Engineer: The target is the carrier domain of the non-reducing polyketide synthase Preu3 from Preussia isomera: VDYLAQVKALLHKVSDVPIDTIQKDSTLDDLGIDSLMVMEVQTEVHSEFQLTIPNKDWATLETPGKLAEYLAKTL

The starting binder is an antibody Fv: VH: QVQLQQPGAELVKPGASVKLSCKASGYTSTNYISNWVKQRPGQGLEWIGNISPYLGLTNYNEKFKRKATLTVDTSSSTAYMQLSSLTSDDSAVYYCVRDSGERVHFAYWGQGTLVTVSA VL: DIVMTQAAPSVSVTPGESVSISCRSSKSLLLSIGRSSLYWFLQRPGQSPQLLIYRASKRLSGVPDRFSGSGSGTAFTLRISRVEAEDVGVYYCLQTKELPVTFGAGTKLELK

Predicted starting complex, target first:
């Protein structure tokens, strides 16, 4: 399953930055994601994948690529 | 139309606890993040924290971490904030606040609950 | 914590004229895409705060175009053209770049 494409779509939905500017190694800063939007991403991950990522794990998921790898390993 | 319904006032004694409610209506989804903001009379605004629905995930302003406990009941679309060990410094208006459907932060505010702590 | 400073506790303006309200942050609110995590609110007497401007310069739907936000990084301005009686109240800025999100102390707009 191509989780990177789904992660990019999810990040586009939260941040409203163009999906084609989202790279697997983009940082949250590159994606226009501020401190409040982090929780929105977590909420959307729950809604889409029925998965709650704890804050401690979330701190290591700094890029779309890392989030996609986490989803692939966990789902 | 989005509405956040809060009780208008609560009168409580020092040392007690109070649980404030915020009922959301007019949303097409039950997945919403609730923020809480404190305003003492004639003073500015302080962010207390927020809570994600279904997740139990919270962020607290460290200043309020031992004072406030945030919970949410998604079946009734109601967010709660419990304030413990009340003192006169806790007398304030407490707002619940939510993002718009377009993910604009702090777009919708409840009318606030005036908490009065009196001996 | 990021400190938000609104240096003027109040401003007075003649109805129909323009006014500017300033807000400064102790750290840059700029994200690398050029977006600033800065918001402006109006609290009219006896009412809840009302969002006017998000991302430093974006007007919330339904807010009159005589309200405009500008600035980037650490210095921000809210401009109100053709001030009306309904604009009276306290204006707050808010940063959302870092937790805890923090407000400025407010600037009260009064009519002369």
């Amino acid at each position: 399953v191509d989780y990177l494409a789904q992660v990019k779509a999810l990040l586009h939905k939260v941040s409203d930055v163009p999906i084609d500017t989202i790279q697997k190694d983009s940082t949250l800063d590159d994606l226009g994601i501020d401190s409040l939007m982090v929780m929105e991403v977590q909420t959307e991950v729950h809604s889409e994948f029925q998965l709650t990522i704890p804050n401690k794990d979330w701190a290591t998921l700094e890029t779309p690529g890392k989030l996609a790898e986490y989803l692939a390993k966990t789902l | 139309q989005v509405q956040l319904q809060q009780p208008g006032a609560e009168l409580v004694k020092p040392g007690a606890s109070v649980k404030l409610s915020c009922k959301a209506s007019g949303y097409t989804s039950t997945n919403y993040i609730s923020n809480w903001v404190k305003q003492r009379p004639g003073q500015g605004l302080e962010w207390i924290g927020n809570i994600s629905p279904y997740l139990g995930l919270t962020n607290y302003n460290e200043k309020f971490k031992r004072k406030a406990t945030l919970t949410v009941d998604t079946s009734s679309s109601t967010a709660y904030m419990q304030l413990s060990s009340l003192t006169s410094d806790d007398s304030a208006v407490y707002y619940c606040v939510r993002d718009s459907g377009e993910r604009v932060h702090f777009a919708y505010w409840g009318q606030g609950t005036l908490v009065t702590v009196s001996a | 914590d990021i400190v938000m400073t609104q240096a003027a506790p109040s401003v007075s303006v003649t109805p129909g004229e323009s006014v500017s309200i300033s807000c400064r942050s102790s750290k840059s609110l700029l994200l690398s895409i050029g977006r600033s995590s800065l918001y402006w609110f109006l609290q009219r007497p006896g009412q809840s705060p009302q969002l006017l401007i998000y991302r430093a310069s974006k007007r919330l739907s339904g807010v009159p175009d005589r309200f405009s936000g500008s600035g980037s990084g650490t210095a921000f301005t809210l401009r109100i053209s053709r001030v009306e009686a309904e604009d009276v109240g306290v204006y707050y800025c808010l940063q959302t770049k870092e937790l805890p999100v923090t407000f400025g102390a407010g600037t009260k707009l009064e009519l002369k």

How does it sit?

Analyst: All structures and outcomes here are model predictions, so experiments might tell a different story. Numbering is sequential along the heavy chain (HC) and light chain (LC). HC CDR2 lies along the target helix bearing M39, Q42, T43 and H46, while both CDR3 loops pack around target L36. LC CDR1 meets the target stretch from D29 to D34, and LC T96 hydrogen-bonds to target D34 and S35.

Engineer: What does R to W at position 103 in HC CDR3 do?

Analyst: Predicted affinity holds about level. The arginine forms a salt bridge with target E44 but sits near the positive K13. Tryptophan packs against target V14, E40 and E44, perhaps an even trade. The starting design remains the parent.

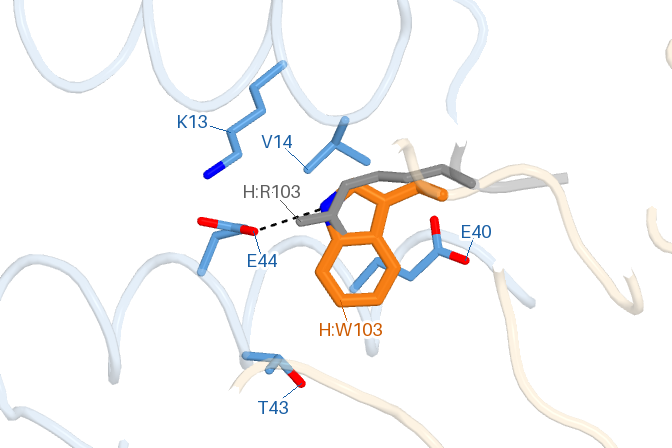
HC R to W at position 103 near target K13, V14, E40 and E44, with the old side chain gray, the new orange and the target blue. Dashes in these pictures mark polar contacts in a single prediction; only those that persist from model to model count as bonds in the text.

Engineer: And L to M at position 30 in LC CDR1?

Analyst: That is predicted to be harmless, with no real gain, so it is not kept. Leucine only grazes target D29, and methionine finds no lasting partner.

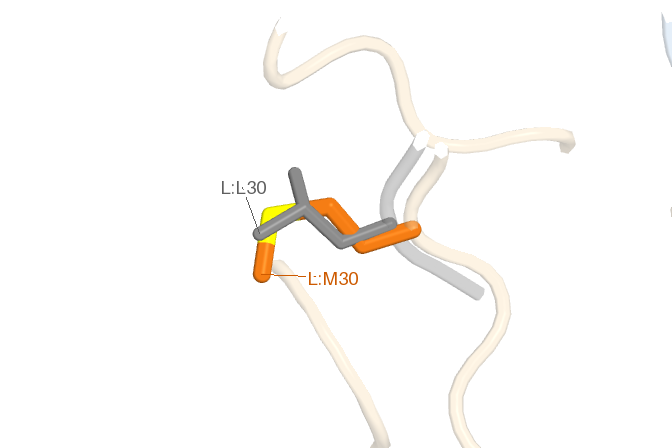
LC L to M at position 30, with no target residue near enough to draw.

Engineer: What about R to G at position 35 in the same loop?

Analyst: Predicted affinity falls sharply. Arginine hydrogen-bonds to the backbone of target S15 and G32, which glycine cannot reach. Packing also slips elsewhere, including LC L31 against target G32. The long side chain probably anchors this loop.

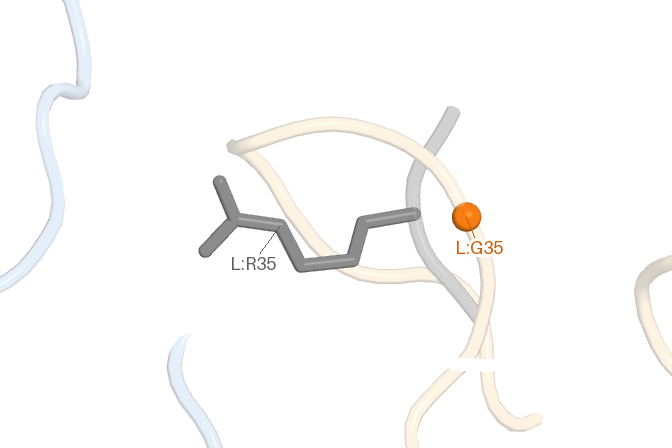
LC R to G at position 35, with the old binder overlaid on the new pose and no target residue near enough to draw.

Engineer: In LC CDR3, take T to I at position 96 and K to L at position 97.

Analyst: The mutant ranks worse. Leucine replaces a lysine that hardly meets the target and makes a backbone hydrogen bond with target S35. Isoleucine still packs on target L36 but lacks threonine's hydroxyl. Both position 96 and LC S37 lose their bonds to target D34, plausibly leaving that carboxylate short of partners.

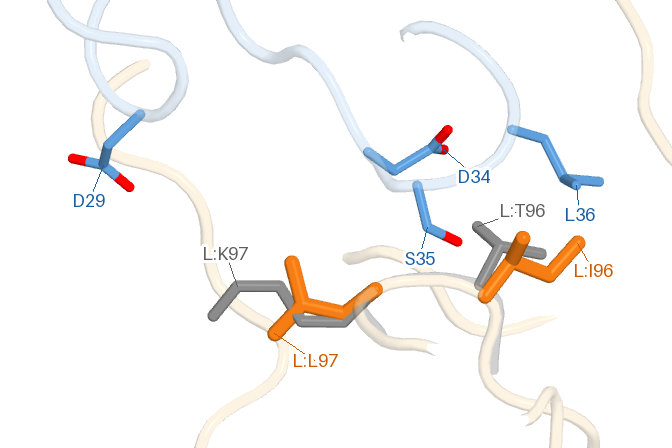
LC T to I at position 96 and K to L at position 97, beside target D29, D34, S35 and L36.

Engineer: Suppose HC has S to N at position 52, and LC has L to I at position 31.

Analyst: It is a poorer predicted binder. Asparagine keeps serine's hydrogen bond to target T43 but not its packing on M39. Isoleucine, like leucine, rests on target G32, though neighboring LC S32 loses a bond to the target D29 backbone. Either mutation could be responsible.

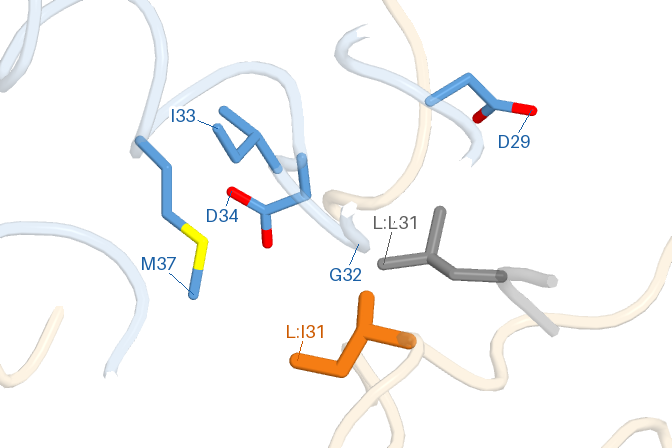
LC L to I at position 31, near target D29, G32 and D34.

Engineer: How about HC S to D at position 52, with LC L to D at position 30, L to V at position 31 and Y to F at position 39?

Analyst: This mutant underperforms badly in silico. HC D52 still bonds to target T43 but leaves M39, and LC V31 stays on target G32. LC D30 has no steady contact, nor does position 39 before or after. Extra negative charge may suit this acidic target poorly, but no single cause stands out.

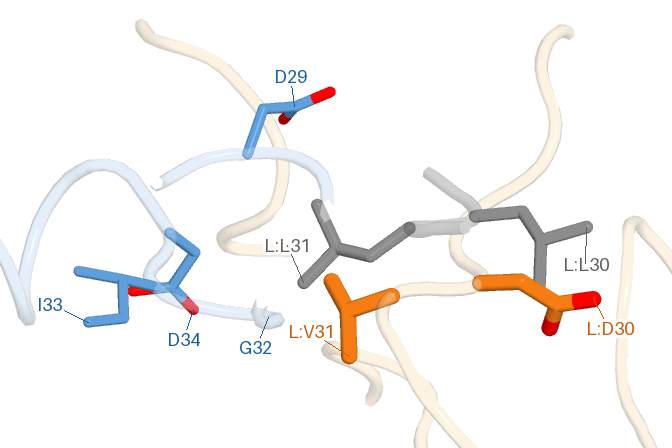
LC L to V at position 31 and L to D at position 30, near target D29, G32 and D34.

Engineer: Take HC S to D at position 52, Y to M at position 54 and N to K at position 59, plus LC I to L at position 33.

Analyst: Predicted affinity falls. HC D52 holds target T43, HC M54 takes over tyrosine's packing on target H46, and HC K59 settles against target M39. LC L33 moves from target D30 and G32 to V17. Leaving that loop may cost something, though the effects cannot be separated.

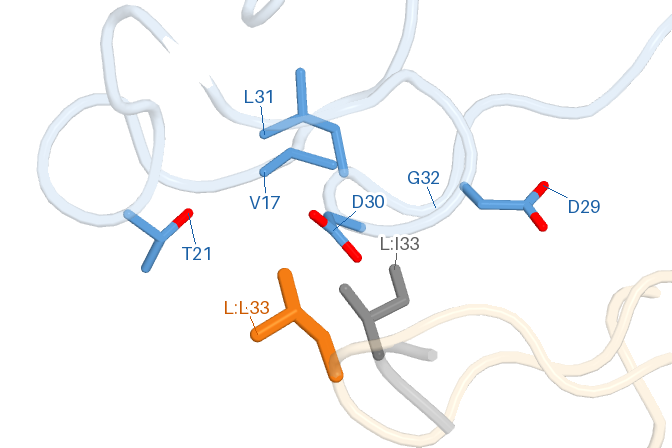
LC I to L at position 33, among target V17, D29, D30 and G32.

Engineer: What does HC N to F at position 59 do alone?

Analyst: It is predicted to be harmful. The ring packs on target M39, which asparagine only brushes, but HC S52 loses M39 and HC P53 loses target T43. The bulk seems to disturb its neighbors' fit.

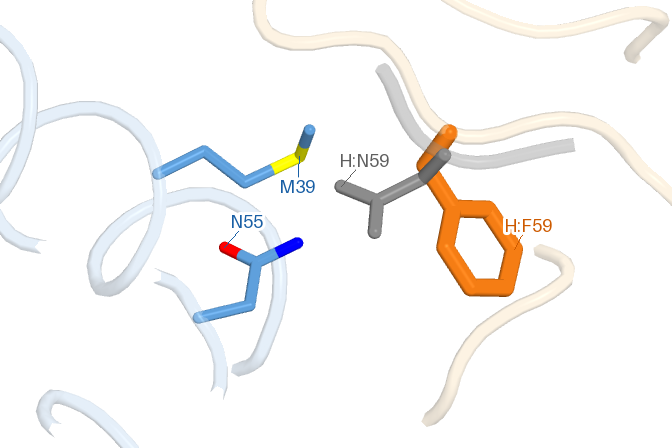
HC N to F at position 59, beside target M39 and N55.

Engineer: And HC L to T at position 55 with LC K to L at position 97?

Analyst: Predicted affinity rises, and this becomes the parent. The smaller threonine keeps leucine's packing on target H46 and T52 while releasing Q42. LC L97 again pairs its backbone with target S35, and LC S32 gains a backbone-to-backbone bond with target D29. Credit belongs to the pair, although it suggests that the earlier mutant carrying LC L97 suffers from its isoleucine.

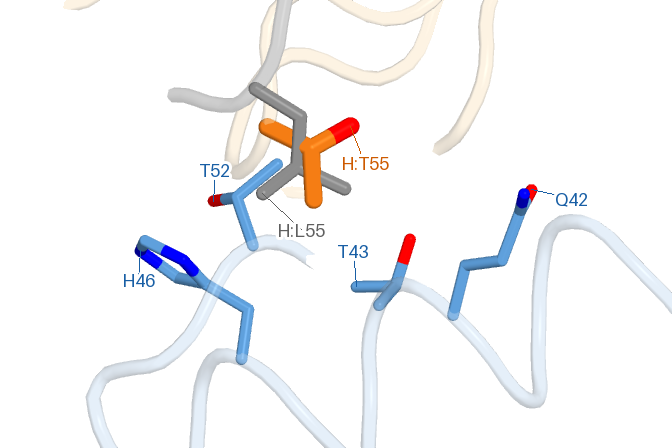
HC L to T at position 55, beside target Q42, T43, H46 and T52.

Engineer: From there, what about HC T to S at position 58 and LC L to I at position 31?

Analyst: The mutant ranks worse. HC S58 gains a backbone hydrogen bond to target N55, which threonine barely reaches. LC I31 keeps target G32 but loses the parent's packing on D29, and LC R35 lets go of the target G32 backbone. Branching near the backbone may fit poorly at 31, although it is never tested alone.

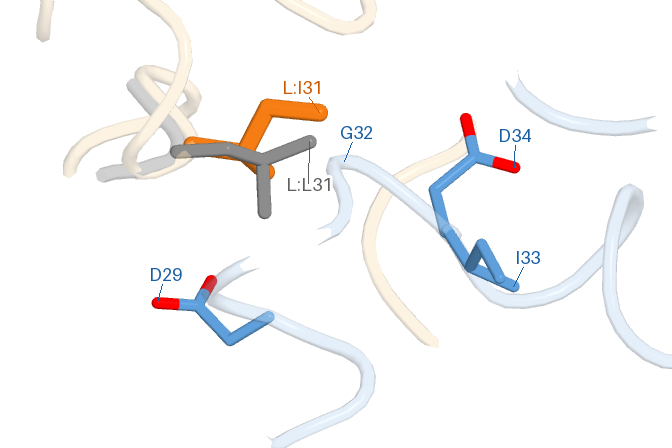
LC L to I at position 31, near target D29, G32, I33 and D34.

Engineer: Consider HC Y to L at position 54 with LC E to G at position 98.

Analyst: The ranking barely moves, and the parent stays. Leucine covers target T43 and H46 as tyrosine does, and adds S47, so a ring appears unnecessary. LC position 98 only skims target S35 either way.

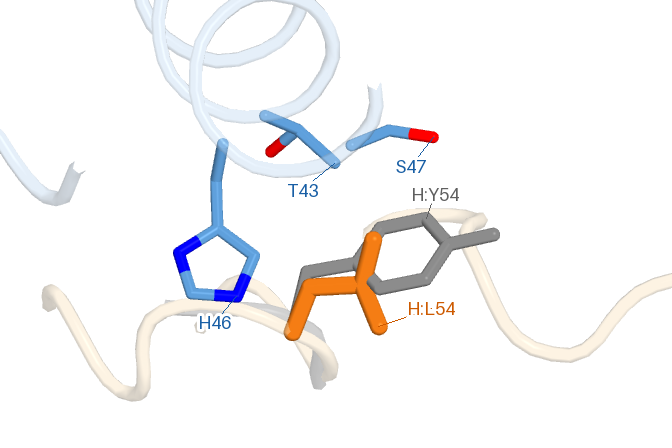
HC Y to L at position 54, against target T43, H46 and S47.

Engineer: What of V to L at position 101 in LC CDR3?

Analyst: It outperforms the parent in silico and is carried forward. Both side chains pack on target L36, and the longer leucine probably fills the space around that hydrophobic residue more snugly. HC D99 also no longer sits close to the like-charged target E40.

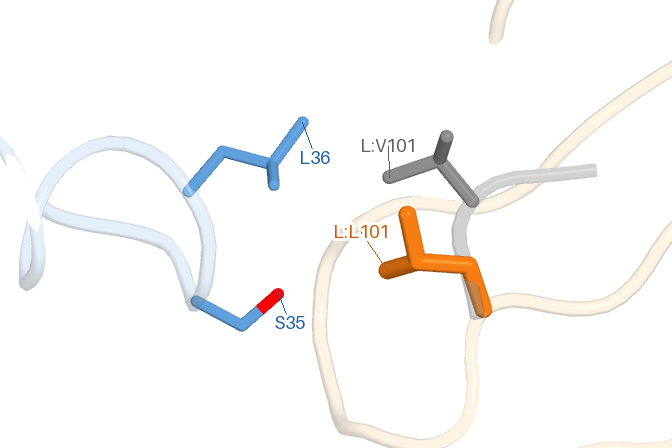
LC V to L at position 101, beside target S35 and L36.

Engineer: Take LC I to L at position 33 and T to V at position 96.

Analyst: This is a poorer predicted binder. LC L33 keeps target V17 but gives up target L31 and G32. Valine mimics threonine's shape and retains target S35 and L36, yet loses the hydrogen bond to D34. That again points to the hydroxyl, though both mutations remove contacts.

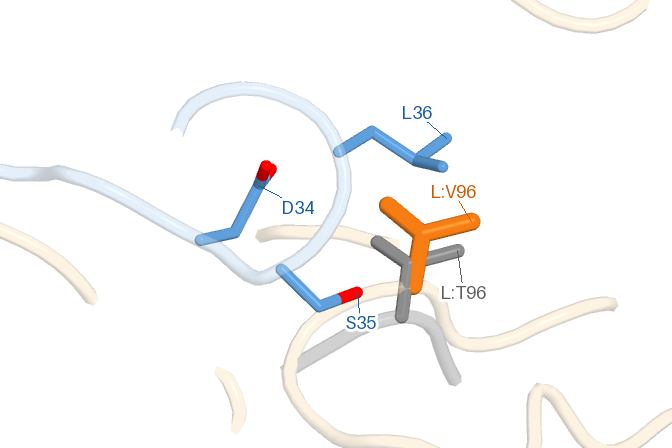
LC T to V at position 96, beside target D34, S35 and L36.

Engineer: How does HC S to Y at position 52 fare with LC L to N at position 99?

Analyst: Predicted affinity falls steeply. Where serine now makes little contact, tyrosine packs on target T43 and H46 and hydrogen-bonds to H46, but HC Y54 loses T43. LC N99 trades packing on target S35 for a hydrogen bond. Crowding or lost nonpolar cover may outweigh the new bonds.

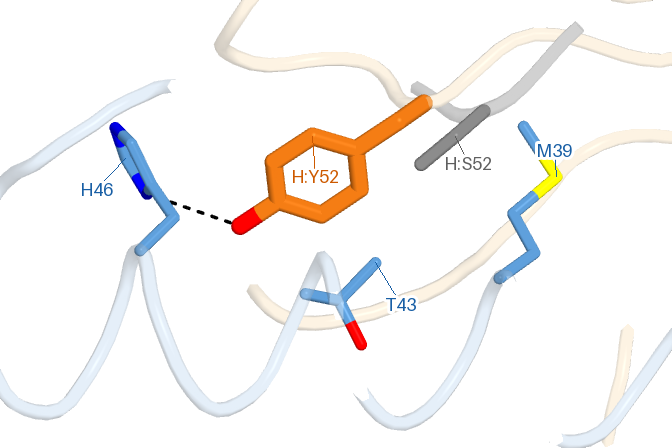
HC S to Y at position 52, near target M39, T43 and H46.

Engineer: And LC R to K at position 55 with L to F at position 101?

Analyst: The pair is predicted to be harmful. Lysine loses only a faint touch on target M37. Phenylalanine spreads from target L36 onto S35, while LC T96 loses its backbone bonds to S35 and LC L99 its packing there. The ring is probably too large.

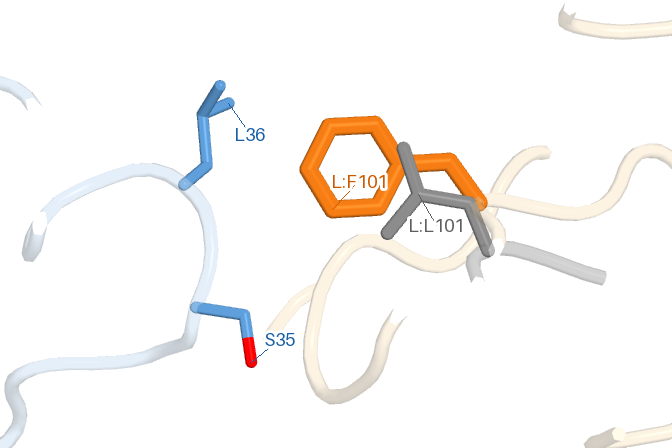
LC L to F at position 101, against target S35 and L36.

Engineer: Suppose HC has S to N at position 52 and D to L at position 99, and LC has S to G at position 32 and T to S at position 96.

Analyst: The mutant ranks better and becomes the parent. HC N52 hydrogen-bonds to target T43 and the M39 backbone, improving on serine's loose contact. HC L99 has no steady contact but removes a negative charge. LC G32 keeps the backbone pairing with target D29, and LC S96 preserves threonine's contacts, including target D34. No one mutation can claim the gain, and HC N52 also appears in a poorer mutant.

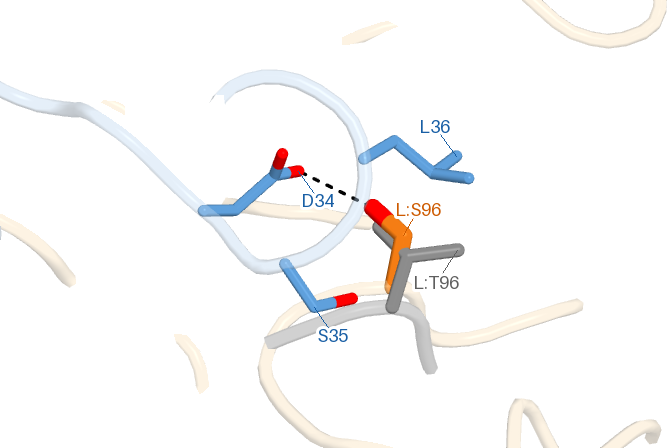
LC T to S at position 96, beside target D34, S35 and L36.

Engineer: What about HC T to I at position 55, with LC G to D at position 32, L to R at position 97 and E to L at position 98?

Analyst: It underperforms by a wide margin in silico. HC I55 keeps target H46 but loses Q42. LC R97 gains a salt bridge to target D29, and LC L98 remains peripheral. LC D32 loses glycine's backbone pairing with target D29, possibly through charge repulsion. Farther off, HC R103 leaves the target K13 and V14 backbone for E44.

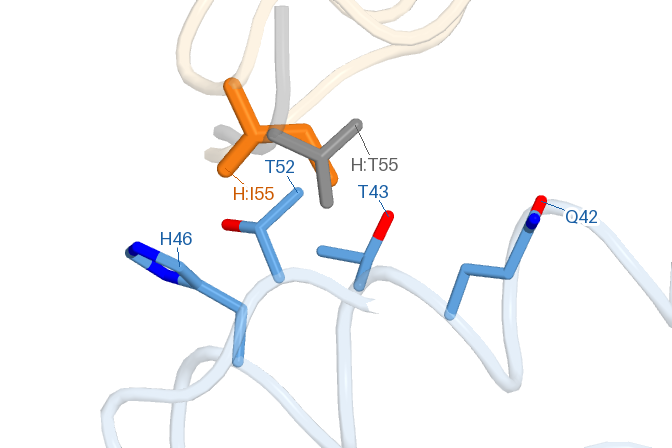
HC T to I at position 55, near target Q42, T43, H46 and T52.

Engineer: Which design is best overall?

Analyst: The one carrying HC N52, T55 and L99 with LC G32, S96, L97 and L101. It ranks far better than the start, with a confidently predicted interface: VH: QVQLQQPGAELVKPGASVKLSCKASGYTSTNYISNWVKQRPGQGLEWIGNINPYTGLTNYNEKFKRKATLTVDTSSSTAYMQLSSLTSDDSAVYYCVRLSGERVHFAYWGQGTLVTVSA VL: DIVMTQAAPSVSVTPGESVSISCRSSKSLLLGIGRSSLYWFLQRPGQSPQLLIYRASKRLSGVPDRFSGSGSGTAFTLRISRVEAEDVGVYYCLQSLELPLTFGAGTKLELK

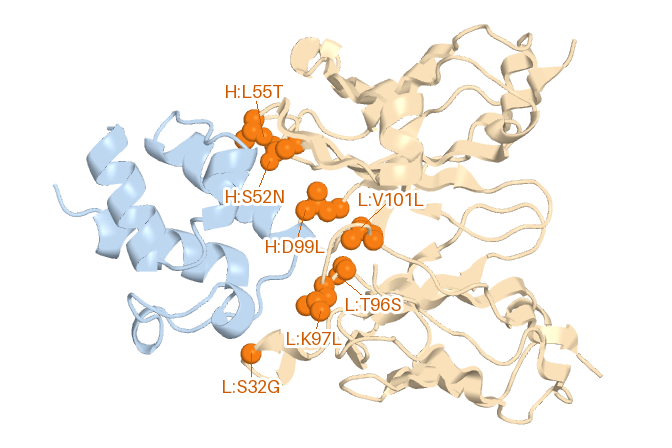
The whole final complex, with the target pale blue, the binder pale orange and side chains that differ from the start as orange spheres.

Engineer: So what does this target want from a binder?

Analyst: The predictions favor a hydrophobic cradle for target L36, built from HC H105 and F106 and LC Y39 and L101, with leucine preferred at 101. Beside it, they favor a small hydroxyl side chain at LC 96 for target D34, and backbone bonds from LC 96 and 97 to target S35. In LC CDR1, arginine at 35 has the clearest support, alongside leucine at 31, isoleucine at 33 and glycine or serine at 32. Along the target helix, they favor compact polar residues at HC 52 and 55, with tyrosine or leucine at 54.

They disfavor rings at HC 52, HC 59 and LC 101, losing the hydroxyl at LC 96, and new acidic residues near target D29. Most of those lessons come from combined mutations and are less certain than the single changes at LC 35, LC 101 and HC 59.